Substitutions in a nanobody against Bacteroidota inorganic diphosphatase

The target is inorganic diphosphatase from Bacteroidota: MINPWHDVSIGPNSPEYVTGVIEIPKGSKGKYELDKESGMLLLDRVLFSAVHYPANYGFIPQTFCEDHDPLDILIISQIDIPSMTLVKAKVIGVMRMIDGGEADDKIIAVAADDQSVNYYEDISELPPHLMKETHRFFRGL

The starting nanobody, numbered sequentially along its chain, is: QVQLVESGGGLVQAGGSLRLSCAASGFTLSSYISYWYRQAPGKEREWVAAIWPGGSLIEYADSVKGRFTISRDNAKNTVYLQMNSLKPEDTAVYYCYVLGTGKYWGQGTQVTVSA

Computed backbone of the complex, before any changes:
């Protein structure tokens, strides 16, 4: 039996939607990571600074495999979504990051069933400060 | 100054193959989701294939699955669509589309598959 998230379907045959698994809710000061061996969340650390996660953060389970890390996803919603929640997400872009000389791109999406955000079609439609705060958050940590 | 330029279209017999290219300039494709769409005469544009950053997620429309292969060469800043076992219903203008920090469309390349 493989871990449950390996059995999550990719969803409908549509290029704009994916299923994300939330590891870290919006507003969290805790950095949680999925532990591959136990299938439980591991508290990696409590953020030392006064910053909090700017959006719900997790991974795309369809990209999860034994020999590499899955793609990271930020899922924008008006609510804080609990850890280990499956979310249908509409992809609106990619935030490019460089970490230690390597690309560390974050998929940017909105919760498909959250009407307060699901009308966004690309990153340029988001409140301008949100992407600046998000980029600064990940660069500073 | 940003451009996407498709190439490799043409006329081919049913059962044949073509390889489309989409070369990007003015930005780096590696951090973009890259898509192929197509539009047949008198029909709405439809999605064909997608390749995500890092290449870890690749998706195909059911109508082309098993026949078409999307790939990306980051060194050449180019996305490809290898089209095998072509059918007359694959006749369309094929468009490259990319989504990342911005979104860009190419101008399209004509593919015509004769019976």
């Amino acid at each position: 039996m493989i871990n449950p998230w390996h059995d999550v379907s990719i969803g409908p045959n549509s290029p704009e939607y994916v299923t994300g698994v939330i590891e870290i809710p919006k507003g969290s000061k805790g950095k949680y990571e999925l532990d591959k061996e136990s299938g439980m969340l591991l508290l990696d650390r409590v953020l030392f600074s006064a910053v909090h996660y700017p959006a719900n953060y997790g991974f795309i389970p369809q990209t999860f495999c034994e020999d590499h890390d899955p793609l990271d996803i930020l899922i924008i919603s008006q609510i804080d979504i609990p850890s280990m929640t499956l979310v249908k997400a509409k992809v609106i872009g990619v935030m490019r990051m460089i970490d230690g000389g390597e690309a560390d791109d974050k998929i940017i999406a909105v919760a498909a069933d959250d009407q307060s955000v699901n009308y966004y079609e690309d990153i340029s439609e988001l409140p301008p400060h949100l992407m600046k705060e998000t980029h600064r958050f990940f660069r500073g940590l | 100054q940003v451009q996407l330029v498709e190439s490799g279209g043409g006329l081919v017999q049913a059962g044949g193959s073509l390889r489309l290219s989409c070369a990007a300039s003015g930005f780096t494709l590696s951090s973009y989701i890259s898509y192929w769409y197509r539009q047949a005469p008198g029909k709405e544009r439809e999605w064909v294939a997608a390749i995500w950053p890092g290449g870890s997620l690749i998706e195909y429309a059911d109508s082309v699955k098993g026949r078409f292969t999307i790939s990306r060469d980051n060194a050449k800043n180019t996305v490809y669509l290898q089209m095998n076992s072509l059918k007359p219903e694959d006749t369309a203008v094929y468009y490259c589309y990319v989504l990342g920090t911005g979104k860009y469309w190419g101008q399209g390349t004509q593919v015509t598959v004769s019976a």

All structures and binding effects described here are computed, and none comes from a measurement.

Step 1. Would Trp52Gly, in the binder's CDR2, make predicted binding worse or better? Far worse. Trp52 lies against a hydrophobic patch formed by the target's Val18, Ile60, Leu71, Val91 and Ile107. Glycine has no side chain to cover this patch, which probably explains why the variant finds no reliable binding position. The starting design stays.

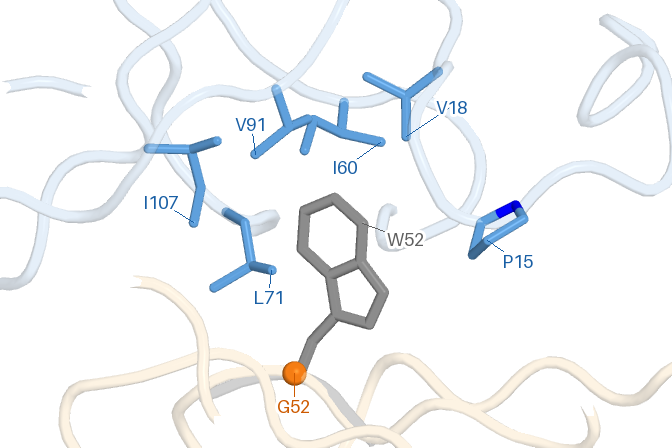
Trp52Gly laid onto the earlier pose near target Val18, Leu71 and Ile107, with the old side chain gray, the new one orange and target residues blue. The close-ups each come from a single predicted structure, whose polar contacts are dashed; the text follows the consensus of the predictions, so the two can differ.

Step 2. How would you categorise Tyr35Met in CDR1 together with Gly100Tyr in CDR3? Strongly affinity-reducing in the prediction, so neither is kept. The binder's Tyr35 rests on target Pro15, and its Gly100 forms a backbone-to-backbone hydrogen bond with target Val94. The variant has no dependable pose. Losing one ring or crowding the backbone with another could each be responsible.

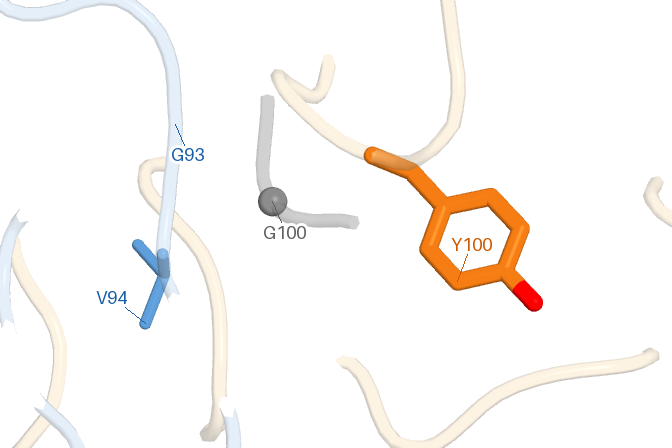
Gly100Tyr laid onto the earlier pose beside target Gly93 and Val94.

Step 3. Would you keep or drop a variant with Leu99Tyr and Gly100Ser, both in CDR3? Drop it; predicted binding suffers badly. The binder's Leu99 sits against the target strand at Val91, Ile92 and Gly93, just before Gly100 bonds to Val94. With both replaced, the binder cannot be placed with confidence. The fit may be too close for larger residues, though the blame cannot be divided between them.

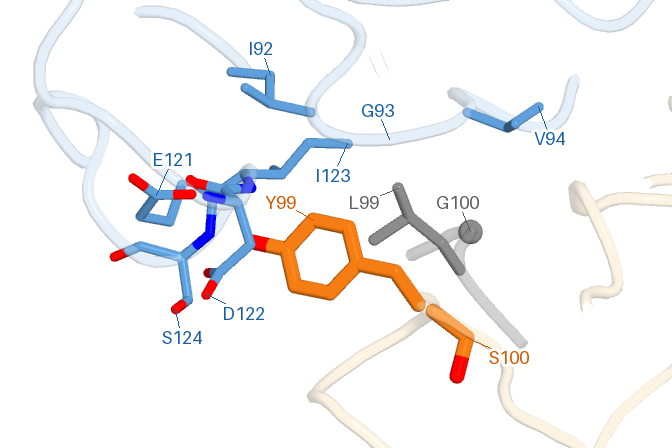
Leu99Tyr and Gly100Ser laid onto the earlier pose near target Ile92, Gly93 and Val94.

Step 4. Would Leu99Arg alone make the binder worse or better in the model? Far worse, and it is discarded. No trustworthy complex emerges once arginine replaces the leucine against target Val91, Ile92 and Gly93. A long, charged side chain seems poorly suited to this nonpolar stretch.

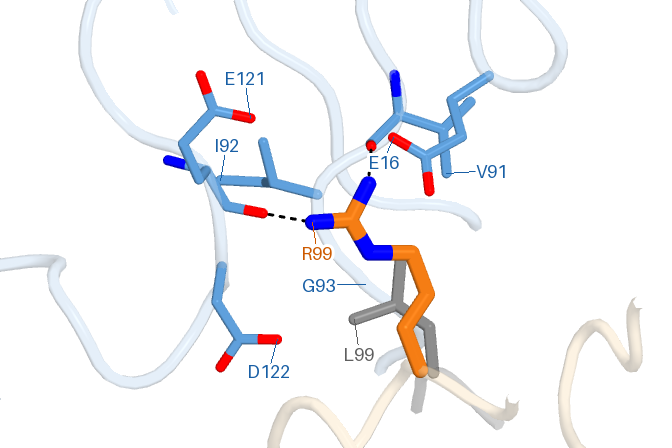
Leu99Arg with target Val91, Ile92, Gly93, Glu121 and Asp122.

Step 5. Is Thr101Trp, in CDR3, predicted to enhance affinity, reduce it or leave it alone? It is affinity-enhancing, and the variant becomes the best design so far. Threonine only grazes target Val94. Tryptophan forms a backbone hydrogen bond with that residue and reaches the target's Met95, Ile123 and Met131, so the gain plausibly comes from burying more hydrophobic surface. Elsewhere, binder Ser30 gains a hydrogen bond to target Arg96 and binder Pro53 meets target Asp105, while binder Ser31 loses its bond to Asp105.

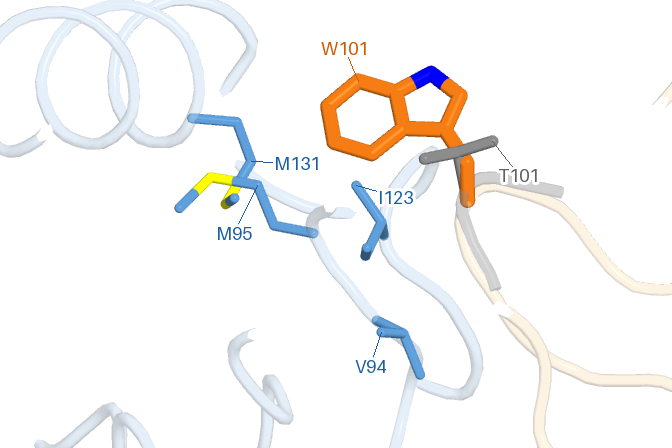
Thr101Trp with target Val94, Met95, Ile123 and Met131.

Step 6. Should the CDR3 pair Gly100Ser and Trp101Gln be kept or dropped? Dropped; computed binding falls sharply. Both binder positions bond to the backbone of target Val94, and the variant has no convincing pose. Polar glutamine is probably a poor replacement for tryptophan against target Met95, Ile123 and Met131, but the serine may also do harm.

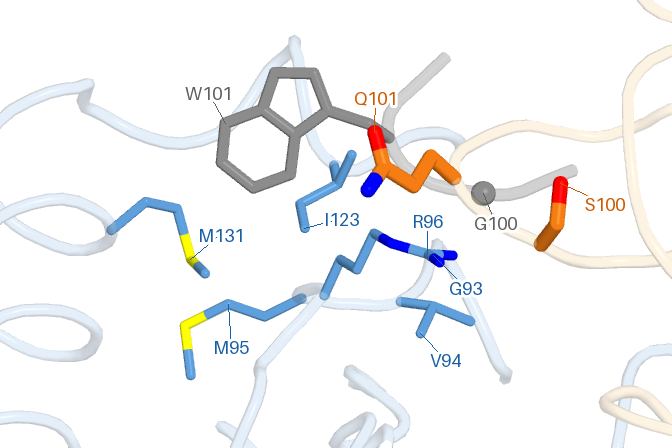
Trp101Gln and Gly100Ser with target Val94, Met95, Ile123 and Met131.

Step 7. Hypothetically, would Pro53Tyr in CDR2 weaken or strengthen binding? It is predicted to weaken it greatly, so proline stays. Tyrosine retains proline's contacts with target Val94, Asp105 and Ile107 and adds Leu71. However, binder Ser30 loses its bond to target Arg96, and binder Ser56 leaves target Thr63. The bulky ring may displace its neighbours, or the loop may need proline's rigidity.

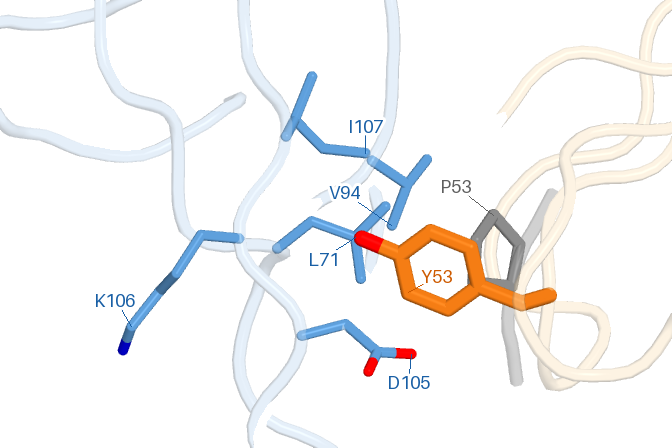
Pro53Tyr with target Leu71, Val94, Asp105 and Ile107.

Step 8. How would you classify Trp52Tyr in CDR2? Roughly affinity-neutral in the prediction, and the best design so far is unchanged. Tyrosine still touches target Leu71 and Ile107 but no longer reaches Val18, Ile60 or Val91. Meanwhile, binder Ser31 regains its hydrogen bond to target Asp105. Set beside step 1, this suggests that an aromatic ring covering part of the patch is enough.

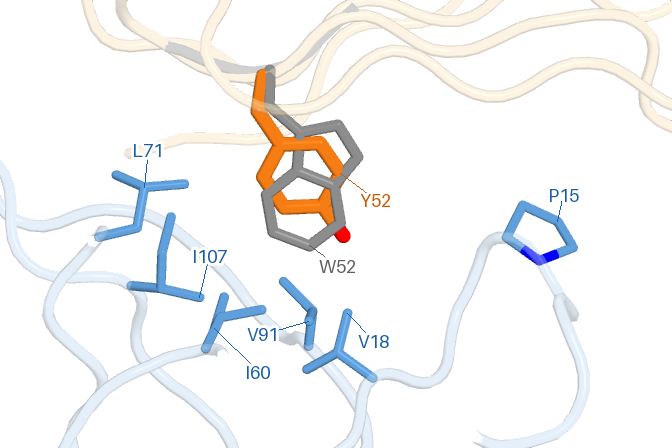
Trp52Tyr with target Val18, Ile60, Leu71, Val91 and Ile107.

Step 9. Would you keep Tyr35Leu in CDR1 or drop it? Drop it; predicted binding suffers. In the best design so far, Tyr35 both leans on target Pro15 and hydrogen-bonds to its backbone. Leucine keeps the contact, joined by binder Ala50, but has no hydroxyl for the bond. The binder's Trp101 also loses its backbone bond to target Val94, and its Lys103 loses a salt bridge to target Asp122. Tyrosine may therefore help seat the wider interface.

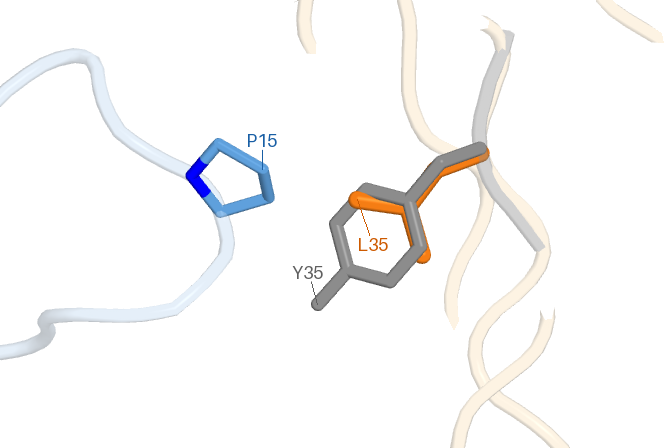
Tyr35Leu with target Pro15.

Step 10. Would Gly100Leu, in CDR3, make modelled binding worse or better? Much worse, so glycine stays. Glycine brings the binder's backbone close enough to bond with target Val94, whereas the leucine variant settles into no credible pose. There may be no room for a side chain, or the loop may need backbone angles that glycine adopts most easily.

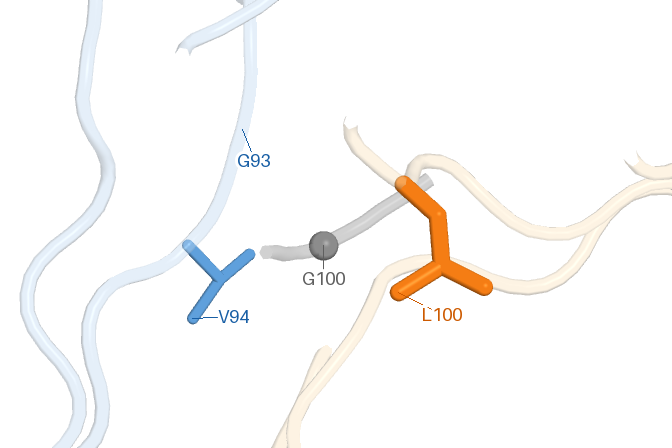
Gly100Leu laid onto the earlier pose beside target Gly93 and Val94.

Step 11. Which category does Gly100Gln, at the same position, fall into? Strongly affinity-reducing by prediction, and it is set aside. Again the binder cannot be positioned reliably, leaving no evidence of the bond to target Val94. Since polar glutamine fares like nonpolar leucine, the likely problem is having a side chain here at all.

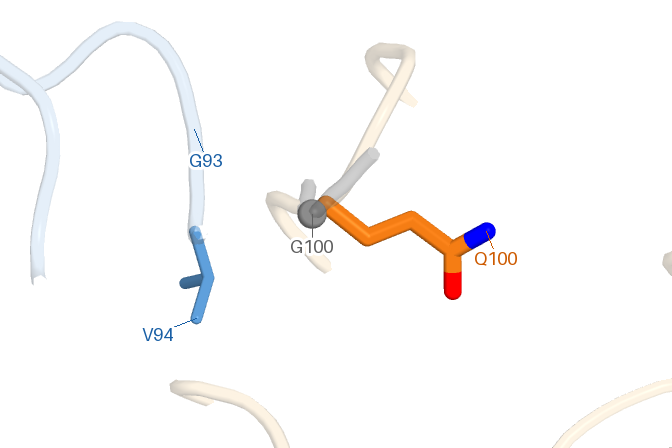
Gly100Gln with target Gly93 and Val94.

Step 12. Is Ile33Tyr, in CDR1, one to keep or to drop? One to drop; expected binding declines steeply. Isoleucine touches target Val94, and tyrosine adds contacts with Leu71 and Asp105, including a hydrogen bond to the latter. But the whole pose shifts. The binder's Ser30 and Ser31 lose contacts with target Arg96, and its Trp47 leaves target Pro15. Binder Pro53 now meets Arg96, and binder Tyr37 and Tyr97 meet Pro15, apparently without making up for the disturbance.

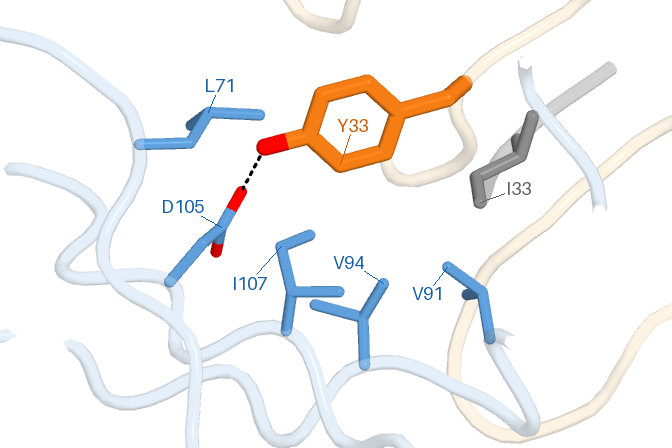
Ile33Tyr with target Leu71, Val94 and Asp105.

Step 13. Would Ser30Lys in CDR1, combined with Gly100Ser in CDR3, worsen or improve predicted binding? It worsens it greatly, and neither is carried forward. The original residues bond to target Arg96 and Val94 respectively, and the variant's placement is uncertain. Lysine could be repelled by Arg96, but every variant lacking Gly100 has fared this badly, so its own effect is unknown.

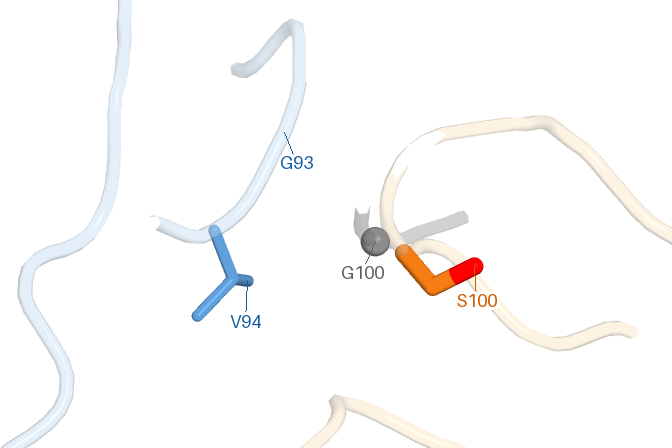
Gly100Ser with target Gly93 and Val94.

Step 14. How would you categorise Trp101Phe in CDR3? Affinity-reducing in the model, so tryptophan remains. Phenylalanine preserves the backbone bond to target Val94 and the contact with Ile123, but falls short of Met95 and Met131. Binder Ser31 gains a bond to target Asp105, while binder Pro53 loses touch with it. Tryptophan's larger ring system seems to fill this site better.

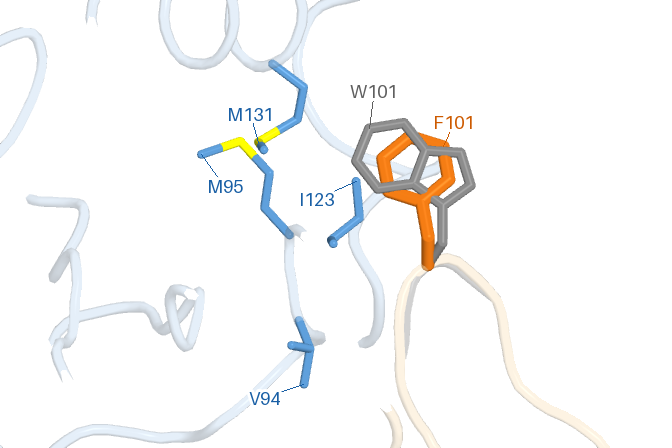
Trp101Phe with target Val94, Met95, Ile123 and Met131.

Step 15. Would you keep or drop Trp52Tyr together with Ser56Arg, both in CDR2? Keep them; predicted binding improves, making this the best design so far. Tyr52 touches target Leu71 and Ile107, as in step 8. Where Ser56 rests on target Thr63, arginine hydrogen-bonds to the backbone of Asp69 and Pro70 and lies along Leu71. Binder Ser31 bonds to target Asp105 again, and binder Trp47 meets target Asn13. Because Trp52Tyr alone is about neutral, the gain probably comes from arginine, whose long side chain can donate hydrogen bonds to backbone carbonyls.

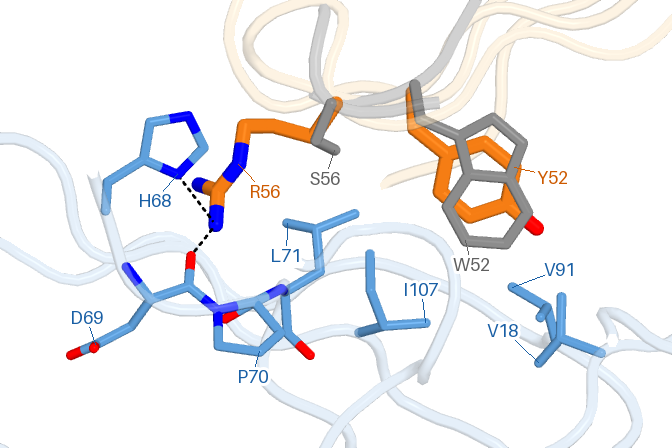
Trp52Tyr and Ser56Arg with target Asp69, Pro70, Leu71 and Ile107.

Step 16. Would Glu59Arg, in CDR2, make computed binding worse or better? Better, and it is carried forward. Glutamate only brushes target Ile10. Arginine lies against Ile10 and Asn13 and hydrogen-bonds to the backbone of Pro12, Ser14 and Tyr17. This target loop appears to offer carbonyl oxygens, which suit arginine and not an acidic side chain. The binder's Tyr35, Trp47 and Tyr60 also pick up interactions with target Pro15, Ser14 and Asn13 respectively.

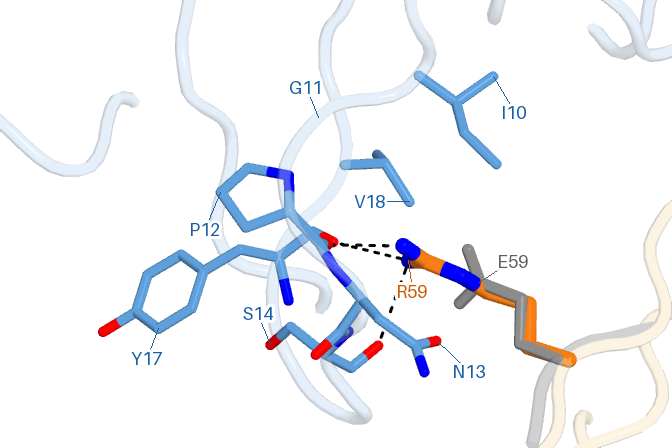
Glu59Arg with target Ile10, Pro12, Asn13, Ser14 and Tyr17.

The best design overall carries Trp52Tyr, Ser56Arg, Glu59Arg and Thr101Trp. It is predicted to bind far better than the starting nanobody, with a confidently modelled interface. Its sequence is: QVQLVESGGGLVQAGGSLRLSCAASGFTLSSYISYWYRQAPGKEREWVAAIYPGGRLIRYADSVKGRFTISRDNAKNTVYLQMNSLKPEDTAVYYCYVLGWGKYWGQGTQVTVSA

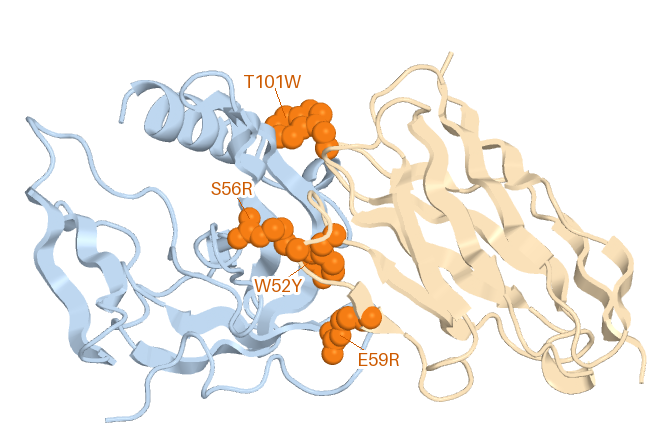
The final complex, with the target pale blue, the binder pale orange and the side chains that differ from the start as orange spheres.

What does this target want from a binder? The predictions favor a CDR3 that runs closely along the target strand from Val91 to Met95. That means nonpolar leucine at binder position 99, glycine at 100, and tryptophan at 101 to reach target Met95, Ile123 and Met131. They also favor an aromatic ring at binder position 52 over target Leu71 and Ile107, and tyrosine at 35 against target Pro15.

Around this core, the predictions favor arginines at binder positions 56 and 59, bonding to backbone in the target loops around Asp69 and Pro12. The binder's Ser30 and Ser31 near target Arg96, and its Lys103 at target Asp122, add polar contacts, though none is tested alone.

The changes to avoid, by these predictions, are a side chain at binder position 100, arginine at 99, a smaller residue at 35 or 101, and losing the ring at 52. Tyrosine in place of the compact Ile33 or Pro53 is also disfavored, since its added contacts come at the expense of existing ones.